Mutating a nanobody against 3-dehydroquinate dehydratase

The target was 3-dehydroquinate dehydratase from Enterococcaceae.

Target sequence: MSKLKVRNLELGKGKPKVCVPLVAKNFEELFSEALRISQLDCDVIEWRADYFMYAHDERFMKKAAYFVRYAIDDKPLIFTYRTLQEGGGQHIGLDDYIKLNRMMMDTGLVDVVDLEFEMVLEKPSDIMVHAKEKNVKVLLSKHNHLLTPEKNQMYETIKDMYQLGGDISKLSVTPNSQQDVLNVLEISNKVKENHPEIPFVLISMGEMGQLSRMTGELYGSVLTYASNGKYLSAPGQLPISVVREGMEVIGYKRGSK

Starting nanobody, numbered sequentially along the chain: QVQLVESGGGLVQAGGSLRLSCTASGYTFIFAIMAWYRQAPGKERELVAAIDPDGDANYADSVKGRFTISRDNTKNTVSLQMDSLKPEDTAVYYCNAMRPPTRDRPPKKFWGQGTQVTVSS

Here is the predicted structure of the unmutated complex.
């Protein structure tokens, strides 16, 4: 049984699912890029709305979501407004962040909303309850672009995201040594073994951490993020074909084809 | 209920032109995206052109400059003018529209039955 189902996609069953970013500044670019990306060999599309020039206009965002859903058809869609503090493209205040994400849940056009763990903790709101009411899954996320936290801190962060009500716990960290990458893999395995109920993604970013993007079948991450051929949404993302080939090699089992 | 009906397909020599038309009934698609797809034998269905409610069009690279999509909201129709046709344009062409969501109703895509376009060399 998969850990989580999003449309017909079963997260936690088999190999990690491949997610690619949709990035566009305006409507023309958004629709044409969504059409292009829908044809790529990816399992999930993440709309990085923090690059969209009309992201603060609710009427335009509803129109944009309709265009994206049309273009990608039944493919699972993650809505993400990445804040500047966590590496995003545009500033947004906390109240507007909550309002935007609630509105996107209300559209019925997105399957998953990426909510930054620190933003949810900073202001009490019913956003987690609202997501359940709208049958929208919540990916709770946190990014450290400077370092890899202590092992126990990474482990507890993933658990805390789940206990707060996240359907997927995502933590992305930056390695400053190969030991940092090993620590990410060790904690990934610890979460997999001790908490099989938690769908999670634990990424060591950058070129140094690329191994973590291909090893989720062994260490438990349910998603892996790849470039869309034009954009990297985070340091160290690989082309889709490279990620899929790497996962095939690492997950090879004698007698399967 | 909601129906999309294509017309205008047929046999044409390479370099020729055809105009496809699709009339919708059972719902007025004035605020919807409307589009043309095609499916050649042994291939997957692919987008040819789409037009949004504001009249802005998007085209597959293989047809840019040769095909023109347009809509007539008073007649609830979408049309595809196909010029400079090539044998590789041979396919069944399908009309498509997506009804926008309301507060209480999810969006839904509707498909026509298709019309054959054959381009002879």
């Amino acid at each position: 049984m998969s850990k989580l189902k999003v449309r017909n996609l079963e997260l936690g069953k088999g190999k990690p699912k491949v997610c690619v970013p949709l990035v566009a500044k305006n409507f023309e670019e958004l629709f044409s890029e969504a059409l292009r990306i829908s044809q790529l060999d990816c399992d999930v599309i993440e709309w990085r709305a923090d690059y969209f020039m009309y992201a603060h206009d609710e009427r335009f965002m509803k129109k944009a979501a309709y265009f994206v859903r049309y273009a990608i058809d039944d493919k699972p869609l993650i809505f993400t407004y990445r804040t500047l503090q966590e590496g995003g493209g545009q500033h947004i205040g906390l109240d507007d962040y909550i309002k935007l994400n609630r509105m996107m849940m209300d559209t019925g056009l997105v399957d998953v909303v990426d909510l930054e763990f620190e933003m949810v903790l900073e202001k009490p709101s019913d956003i987690m309850v609202h997501a359940k009411e709208k049958n929208v899954k919540v990916l709770l996320s946190k990014h450290n672009h400077l370092l890899t936290p202590e092992k126990n801190q990474m482990y507890e962060t993933i658990k805390d995201m789940y206990q707060l009500g996240g359907d997927i716990s995502k933590l992305s960290v930056t390695p400053n040594s190969q030991q940092d990458v090993l620590n990410v893999l060790e904690i990934s395995n610890k979460v997999k073994e001790n908490h099989p109920e938690i769908p999670f993604v634990l990424i060591s970013m950058g070129e140094m951490g690329q191994l973590s993007r291909m090893t989720g079948e062994l260490y438990g991450s349910v998603l892996t993020y790849a470039s869309n051929g034009k954009y990297l949404s985070a340091p160290g993302q690989l082309p889709i074909s490279v990620v899929r080939e790497g996962m095939e090699v690492i997950g090879y089992k004698r007698g399967s084809k | 209920q909601v129906q999309l009906v294509e017309s205008g397909g047929g046999l044409v020599q390479a370099g020729g032109s055809l105009r496809l038309s699709c009339t919708a009934s059972g719902y007025t698609f004035i605020f919807a995206i409307m589009a043309w797809y095609r499916q050649a034998p042994g291939k997957e269905r692919e987008l040819v052109a789409a037009i949004d409610p504001d009249g802005d069009a998007n085209y597959a690279d293989s047809v840019k400059g040769r095909f023109t999509i347009s809509r007539d909201n008073t007649k609830n129709t979408v049309s595809l003018q196909m010029d400079s046709l090539k044998p590789e344009d041979t396919a069944v062409y399908y009309c498509n529209a997506m009804r926008p969501p309301t507060r209480d109703r999810p969006p839904k895509k509707f498909w026509g039955q298709g019309t054959q376009v054959t381009v002879s060399s």

All structures and binding effects described here were predicted by computation, and none was measured.

Round 1 introduced M98L into the starting nanobody, the first baseline. With this mutation, the binder was predicted to underperform the baseline by a wide margin. Met98 in CDR3 had lain against target Tyr66, Arg69 and Tyr70, with a backbone hydrogen bond to Tyr66. The leucine variant could not be placed reliably. A shorter, branched side chain may fit between these residues less well than flexible methionine, and the mutation was dropped.

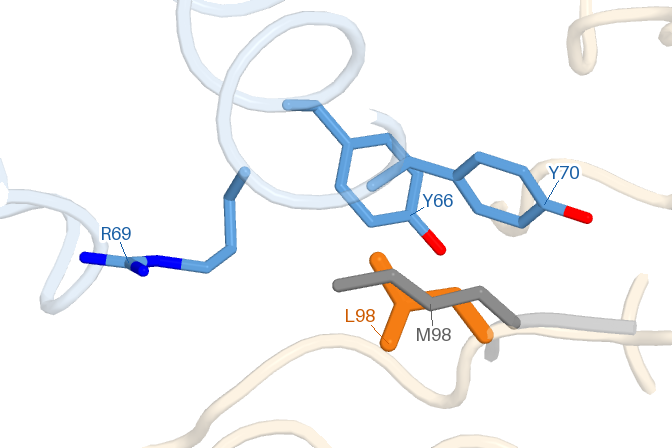
M98L beside target Tyr66, Arg69 and Tyr70, with the old side chain in gray, the new one in orange and target residues in blue. Dashes in these pictures mark polar contacts in a single prediction; the discussion ignores those that don't recur across predictions.

Round 2 tested N58G/R103S. According to the structural model, the pair greatly increased binding. Asn58 in CDR2 had rested on target Phe31, Ser32 and Leu35, whereas glycine only grazed that surface. Position 103 in CDR3 made no lasting contact as either residue. The nanobody shifted, bringing its Ala35 and Leu47 onto target Tyr70 and gaining a backbone hydrogen bond to target Tyr66, while giving up some packing on target Phe31 and Phe67. Removing a polar side chain from a largely nonpolar patch may have allowed this, though neither mutation was tested alone. Both entered the baseline.

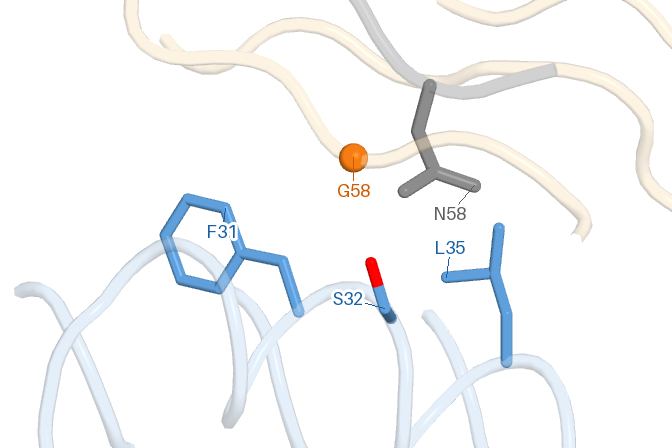
N58G beside target Phe31, Ser32 and Leu35.

Round 3 tried F31L/I33L in CDR1. Judged against the baseline, the pair conferred much weaker predicted binding. The binder's Phe31 and Ile33 had both made backbone hydrogen bonds to target Tyr66, and Ile33 had also packed against target Tyr66, Phe67 and Tyr70. No dependable pose emerged for the variant. Both replacements were hydrophobic, which suggests that shape mattered here. Neither was kept.

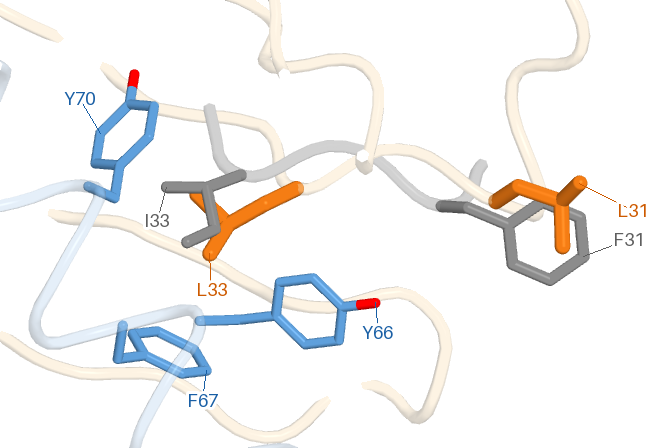
I33L and F31L with target Tyr66, Phe67 and Tyr70.

In round 4, the computed effect of P106Y on binding was strongly detrimental. Neither proline nor tyrosine held a steady target contact at this CDR3 position. Elsewhere, binder Ala50 moved from target Phe67 to Phe31, and binder Lys64 lost its hydrogen bond to target Ser32. These rearrangements did not clearly explain so large a loss. Proline stayed.

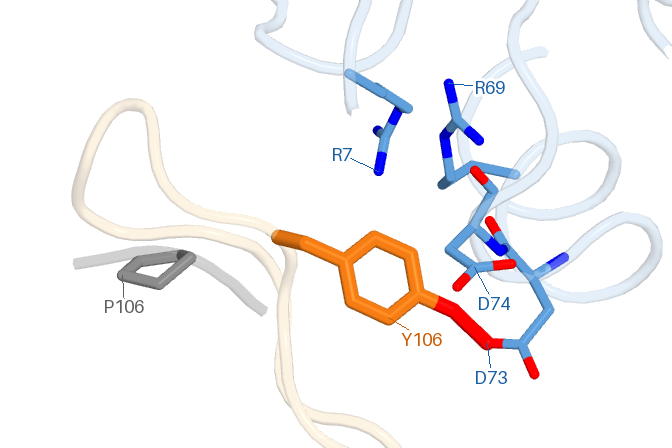
P106Y with target Arg7, Arg69, Asp73 and Asp74, the old binder laid onto the new pose.

Round 5 combined M98F/P101S in CDR3, and the resulting binder was expected to fall far short of the baseline. Met98 had packed on target Tyr66 and Tyr70, and Pro101 on target Leu109. The variant's position on the target was left uncertain. A rigid ring at 98 may have fitted poorly, or serine may have loosened the loop and shed a nonpolar contact. The pair was discarded.

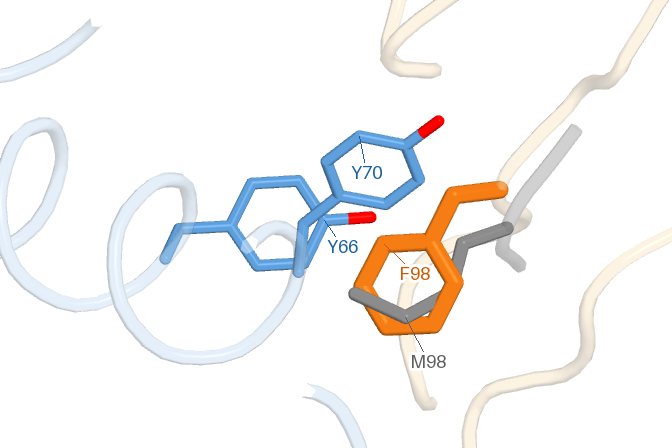
M98F beside target Tyr66 and Tyr70.

Round 6 brought in I33Y/D56V, which decreased binding in the model. Tyr33 still reached target Tyr66, Phe67 and Tyr70, but its backbone hydrogen bond went to Tyr70 instead of Tyr66. In CDR2, Asp56 had touched target Phe31 and formed a salt bridge with target Lys63; valine traded these for packing on target Phe27. The pose shifted, and binder Phe31 and Pro53 lost their contacts with target Tyr66. The larger ring may have displaced the binder, although the lost salt bridge could also have contributed. The baseline stood.

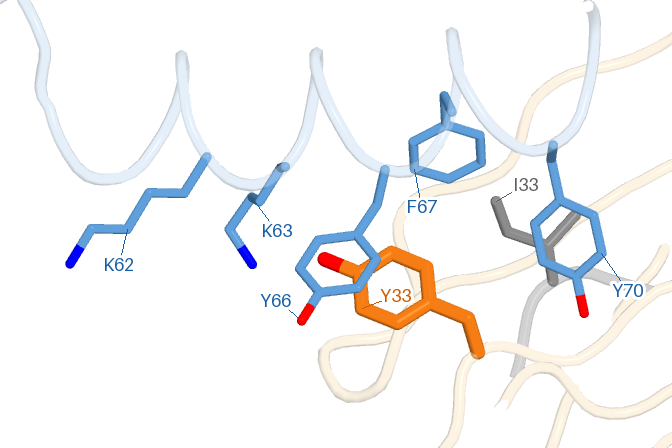
I33Y among target Lys62, Lys63, Tyr66, Phe67 and Tyr70.

Round 7 made Y59R/N96G. Relative to the baseline, predicted binding was sharply diminished. Tyr59 in CDR2 had only brushed target Ser32 and Leu35, while Asn96 in CDR3 had hydrogen-bonded to target Tyr70. The model gave no trustworthy arrangement for the variant. Glycine lacks the amide needed for such a side-chain bond, a plausible cause that could not be separated from the added charge at 59. Both mutations were set aside.

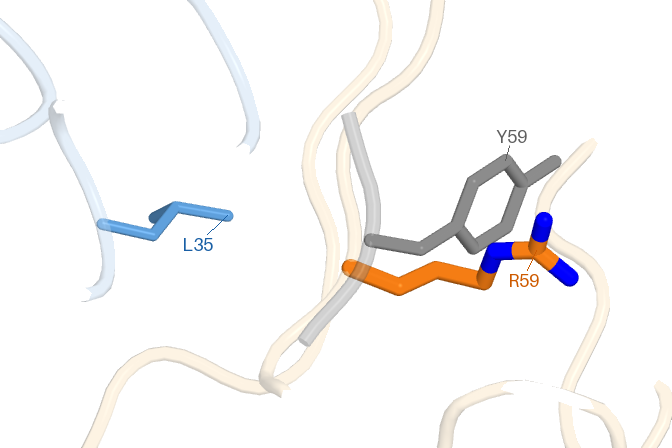
Y59R beside target Leu35.

In round 8, the modelled effect of I33W was highly unfavorable. Isoleucine had nestled against target Tyr66, Phe67 and Tyr70, but the tryptophan variant found no convincing pose. The site probably could not accommodate so large a ring. Together with the leucine and tyrosine variants, this pointed to a preference for isoleucine's compact shape, and Ile33 was retained.

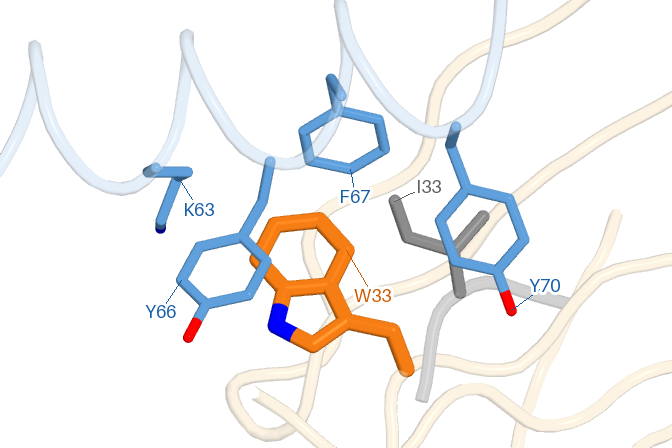
I33W among target Lys63, Tyr66, Phe67 and Tyr70.

Round 9 tested D52Q/D54Q in CDR2. As long as both were included, the binder was predicted to trail the baseline badly. Asp52 had formed a salt bridge with target Lys63, and Asp54 with target Arg59 and Lys63. The variant could not be positioned with confidence. Glutamine can make hydrogen bonds but is uncharged, so the loop likely lost its attraction to this basic patch. The aspartates remained.

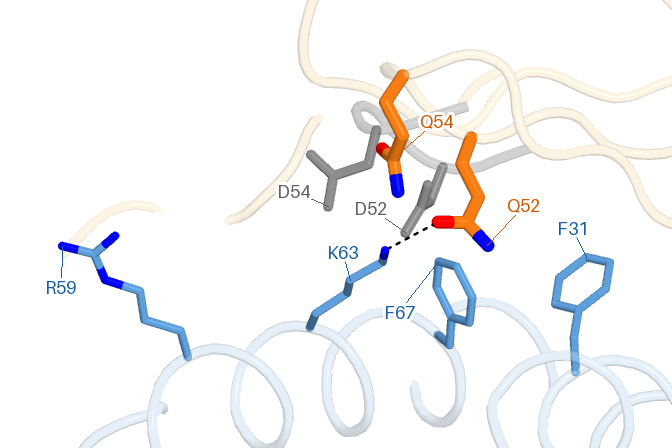
D52Q and D54Q with target Phe31, Arg59, Lys63 and Phe67.

Round 10 introduced A32P/G58F. According to the model, binding increased substantially. In CDR1, Pro32 packed against target Tyr66, which alanine had scarcely reached. Phe58 covered target Glu28, Phe31, Ser32 and Leu35, where glycine had offered almost nothing. The pose shifted again: framework Tyr37 gained packing and a hydrogen bond with target Tyr70, and framework Leu47 moved from that tyrosine to target Phe31. The new contacts apparently outweighed the loss of CDR1's backbone hydrogen bonds to target Tyr66. Since glycine had earlier done well in place of asparagine, size alone seemed not to govern position 58. The pair became part of the baseline, with the credit undivided.

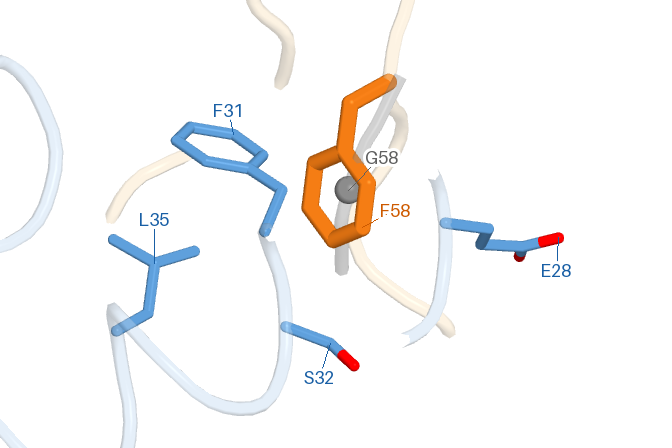
G58F beside target Glu28, Phe31, Ser32 and Leu35.

Round 11 applied P106Y to this updated baseline, and it conferred essentially no change in predicted binding. Tyrosine now touched target Arg7, where proline had no stable partner. Binder Met98 also picked up target Arg69, and binder Pro101 reached target Tyr66. More contacts thus did not guarantee improvement, and the contrast with round 4 showed that a mutation's effect can depend on the design around it. It was not carried forward.

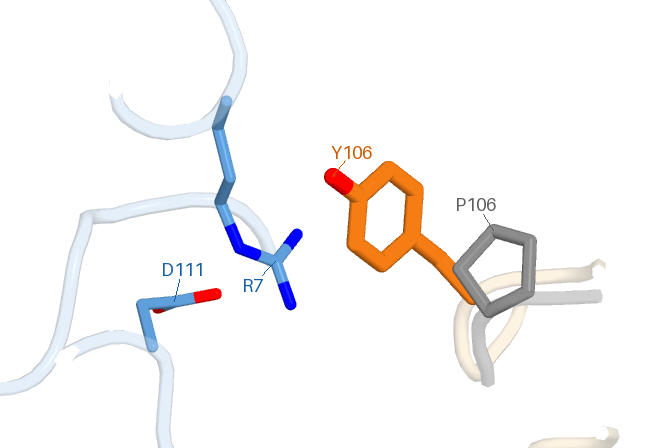
P106Y with target Arg7 and Asp111.

In round 12, the predicted effect of F58L/P101A was a large loss of binding. Leu58 kept target Glu28 and Phe31 but exchanged Ser32 and Leu35 for Phe27 and Phe67. Pro101 had packed on target Gly108 and Leu109; alanine lost Leu109 while gaining a backbone hydrogen bond to target Tyr66. The hydrogen bond between binder Tyr37 and target Tyr70 also disappeared. Either smaller side chain may have weakened the fit, and both were rejected.

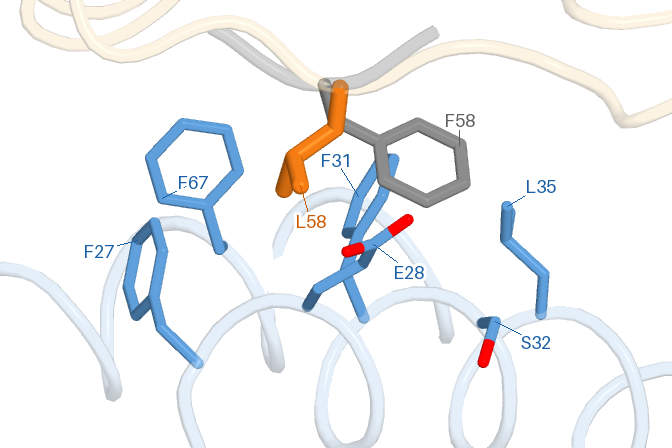
F58L among target Phe27, Glu28, Phe31, Ser32, Leu35 and Phe67.

Round 13 tried P32A/P101A, and this binder was expected to perform far below the baseline. Ala32 made only glancing contact with target Tyr66, where proline had packed, and Ala101 came away from target Gly108 and Leu109. Binder Ile33 regained its backbone hydrogen bond, but binder Asp54 lost its salt bridge to target Lys63. The prolines plausibly supplied both nonpolar surface and loop rigidity. Every variant lacking Pro101 had fared poorly, though always with a second mutation. Both prolines were kept.

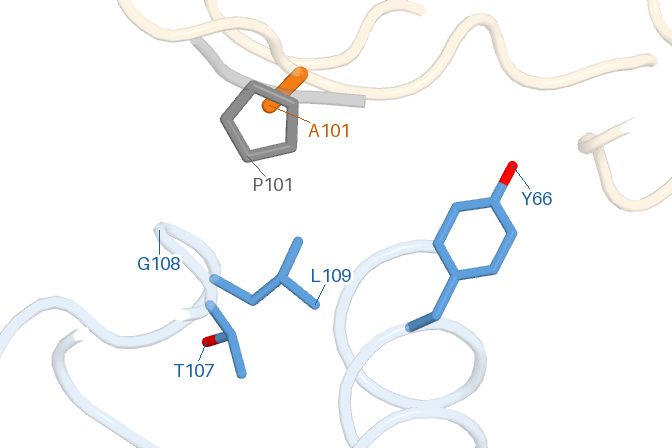
P101A with target Tyr66, Thr107, Gly108 and Leu109.

Round 14 tested D56L, which increased binding according to the model. Asp56 had formed a salt bridge with target Lys63. Leucine instead packed against that lysine and target Phe27, Phe60 and Phe67. With binder Asp52 and Asp54 already pairing with Lys63, another negative charge was probably worth less than filling the aromatic pocket. Valine in round 6 had reached only Phe27, in a different pose and alongside another mutation. Leu56 joined the baseline.

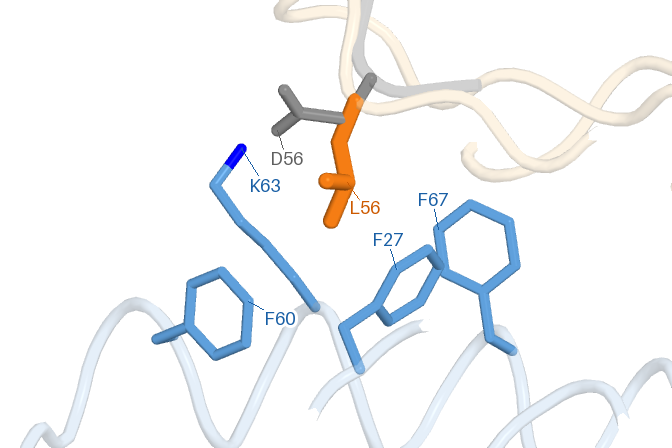
D56L among target Phe27, Phe60, Lys63 and Phe67.

Round 15 combined D54Q/N96M. Compared with the baseline, computed binding was greatly diminished. Asp54 had made salt bridges to target Arg59 and Lys63, and Asn96 had packed against and hydrogen-bonded to target Tyr70. No reliable complex was obtained. Glutamine lacks the charge and methionine is a poor hydrogen-bonding partner, so either could have been responsible. Neither was adopted.

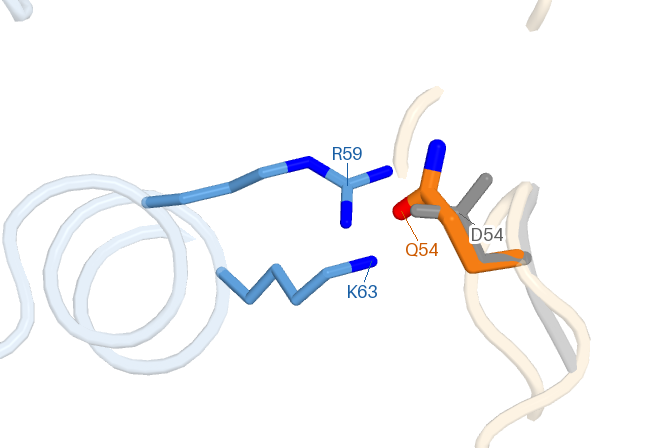
D54Q with target Arg59 and Lys63, the variant laid onto the earlier design's pose.

In round 16, the modelled effect of D52F/L56I was severely detrimental. Phe52 packed on target Phe31, Lys63 and Phe67 but could not replace aspartate's salt bridge to Lys63. Ile56 lost the aromatic pocket that leucine had filled and merely skimmed Lys63, perhaps because it branches closer to the backbone. The salt bridge from binder Lys64 to target Glu28 was lost too. The baseline was unchanged.

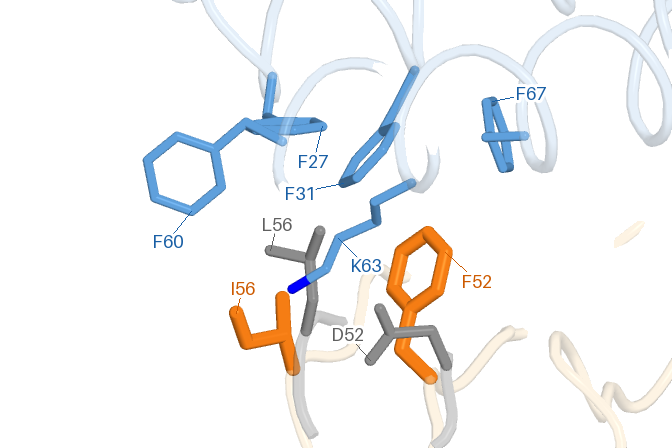
D52F and L56I among target Phe27, Phe31, Phe60, Lys63 and Phe67.

Round 17 made D54S/L56E, and the binder carrying them was predicted to be much weaker than the baseline. Ser54 offered a hydrogen bond to target Lys63 in place of salt bridges to Arg59 and Lys63. Glu56 formed its own salt bridge with Lys63 but left target Phe27, Phe60 and Phe67. Moving the charge from 54 to 56 apparently sacrificed what each position did best, and the pair was dropped.

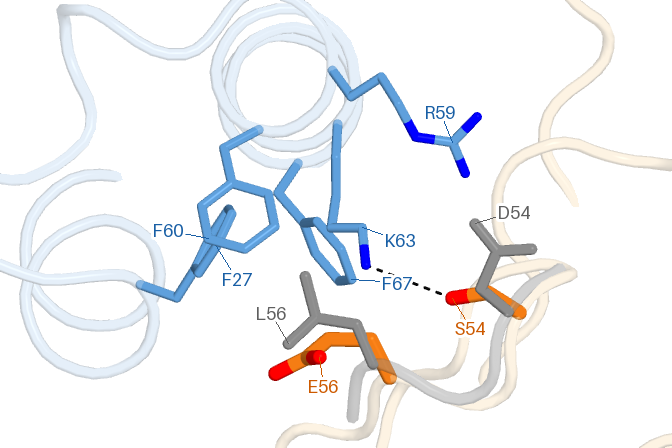
L56E and D54S with target Phe27, Arg59, Phe60, Lys63 and Phe67.

The best design was the round 14 baseline, which differed from the start by A32P/D56L/N58F/R103S. It was predicted to bind far better than the starting nanobody, with a confidently modelled interface.

Final sequence: QVQLVESGGGLVQAGGSLRLSCTASGYTFIFPIMAWYRQAPGKERELVAAIDPDGLAFYADSVKGRFTISRDNTKNTVSLQMDSLKPEDTAVYYCNAMRPPTSDRPPKKFWGQGTQVTVSS

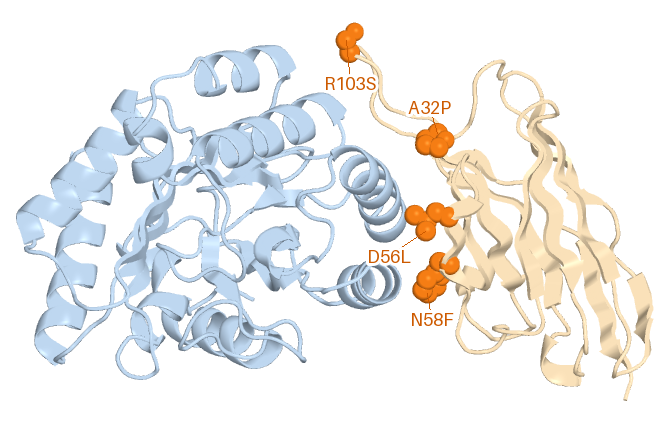
The whole final complex, with the target in pale blue, the binder in pale orange and side chains that differ from the start as orange spheres.

The predictions favored a binder that covers the target's helical, aromatic surface with closely fitted nonpolar side chains. Around target Tyr66, Phe67 and Tyr70, that meant compact Ile33, flexible Met98 and Pro32, with Tyr37 and Asn96 hydrogen-bonding to Tyr70. Leu56 suited the pocket formed by target Phe27, Phe60 and Phe67, while aromatic Phe58 joined Leu47 and Ala50 on target Phe31. Pro101 covered the target loop at Gly108 and Leu109. Charge was favored where it had a partner and displaced no better packing: binder Asp52 and Asp54 against the target's Arg59 and Lys63 patch, and binder Lys64 against target Glu28.

The predictions argued against bulky rings at binder position 33, leucine at 98, a charge at 56, and removing the aspartates at 52 and 54, the amide at 96 or the proline at 101. Tryptophan at 33, leucine at 98 and leucine's advantage over aspartate at 56 rested on single mutations. The other preferences came from paired mutations or modelled contacts and were less certain.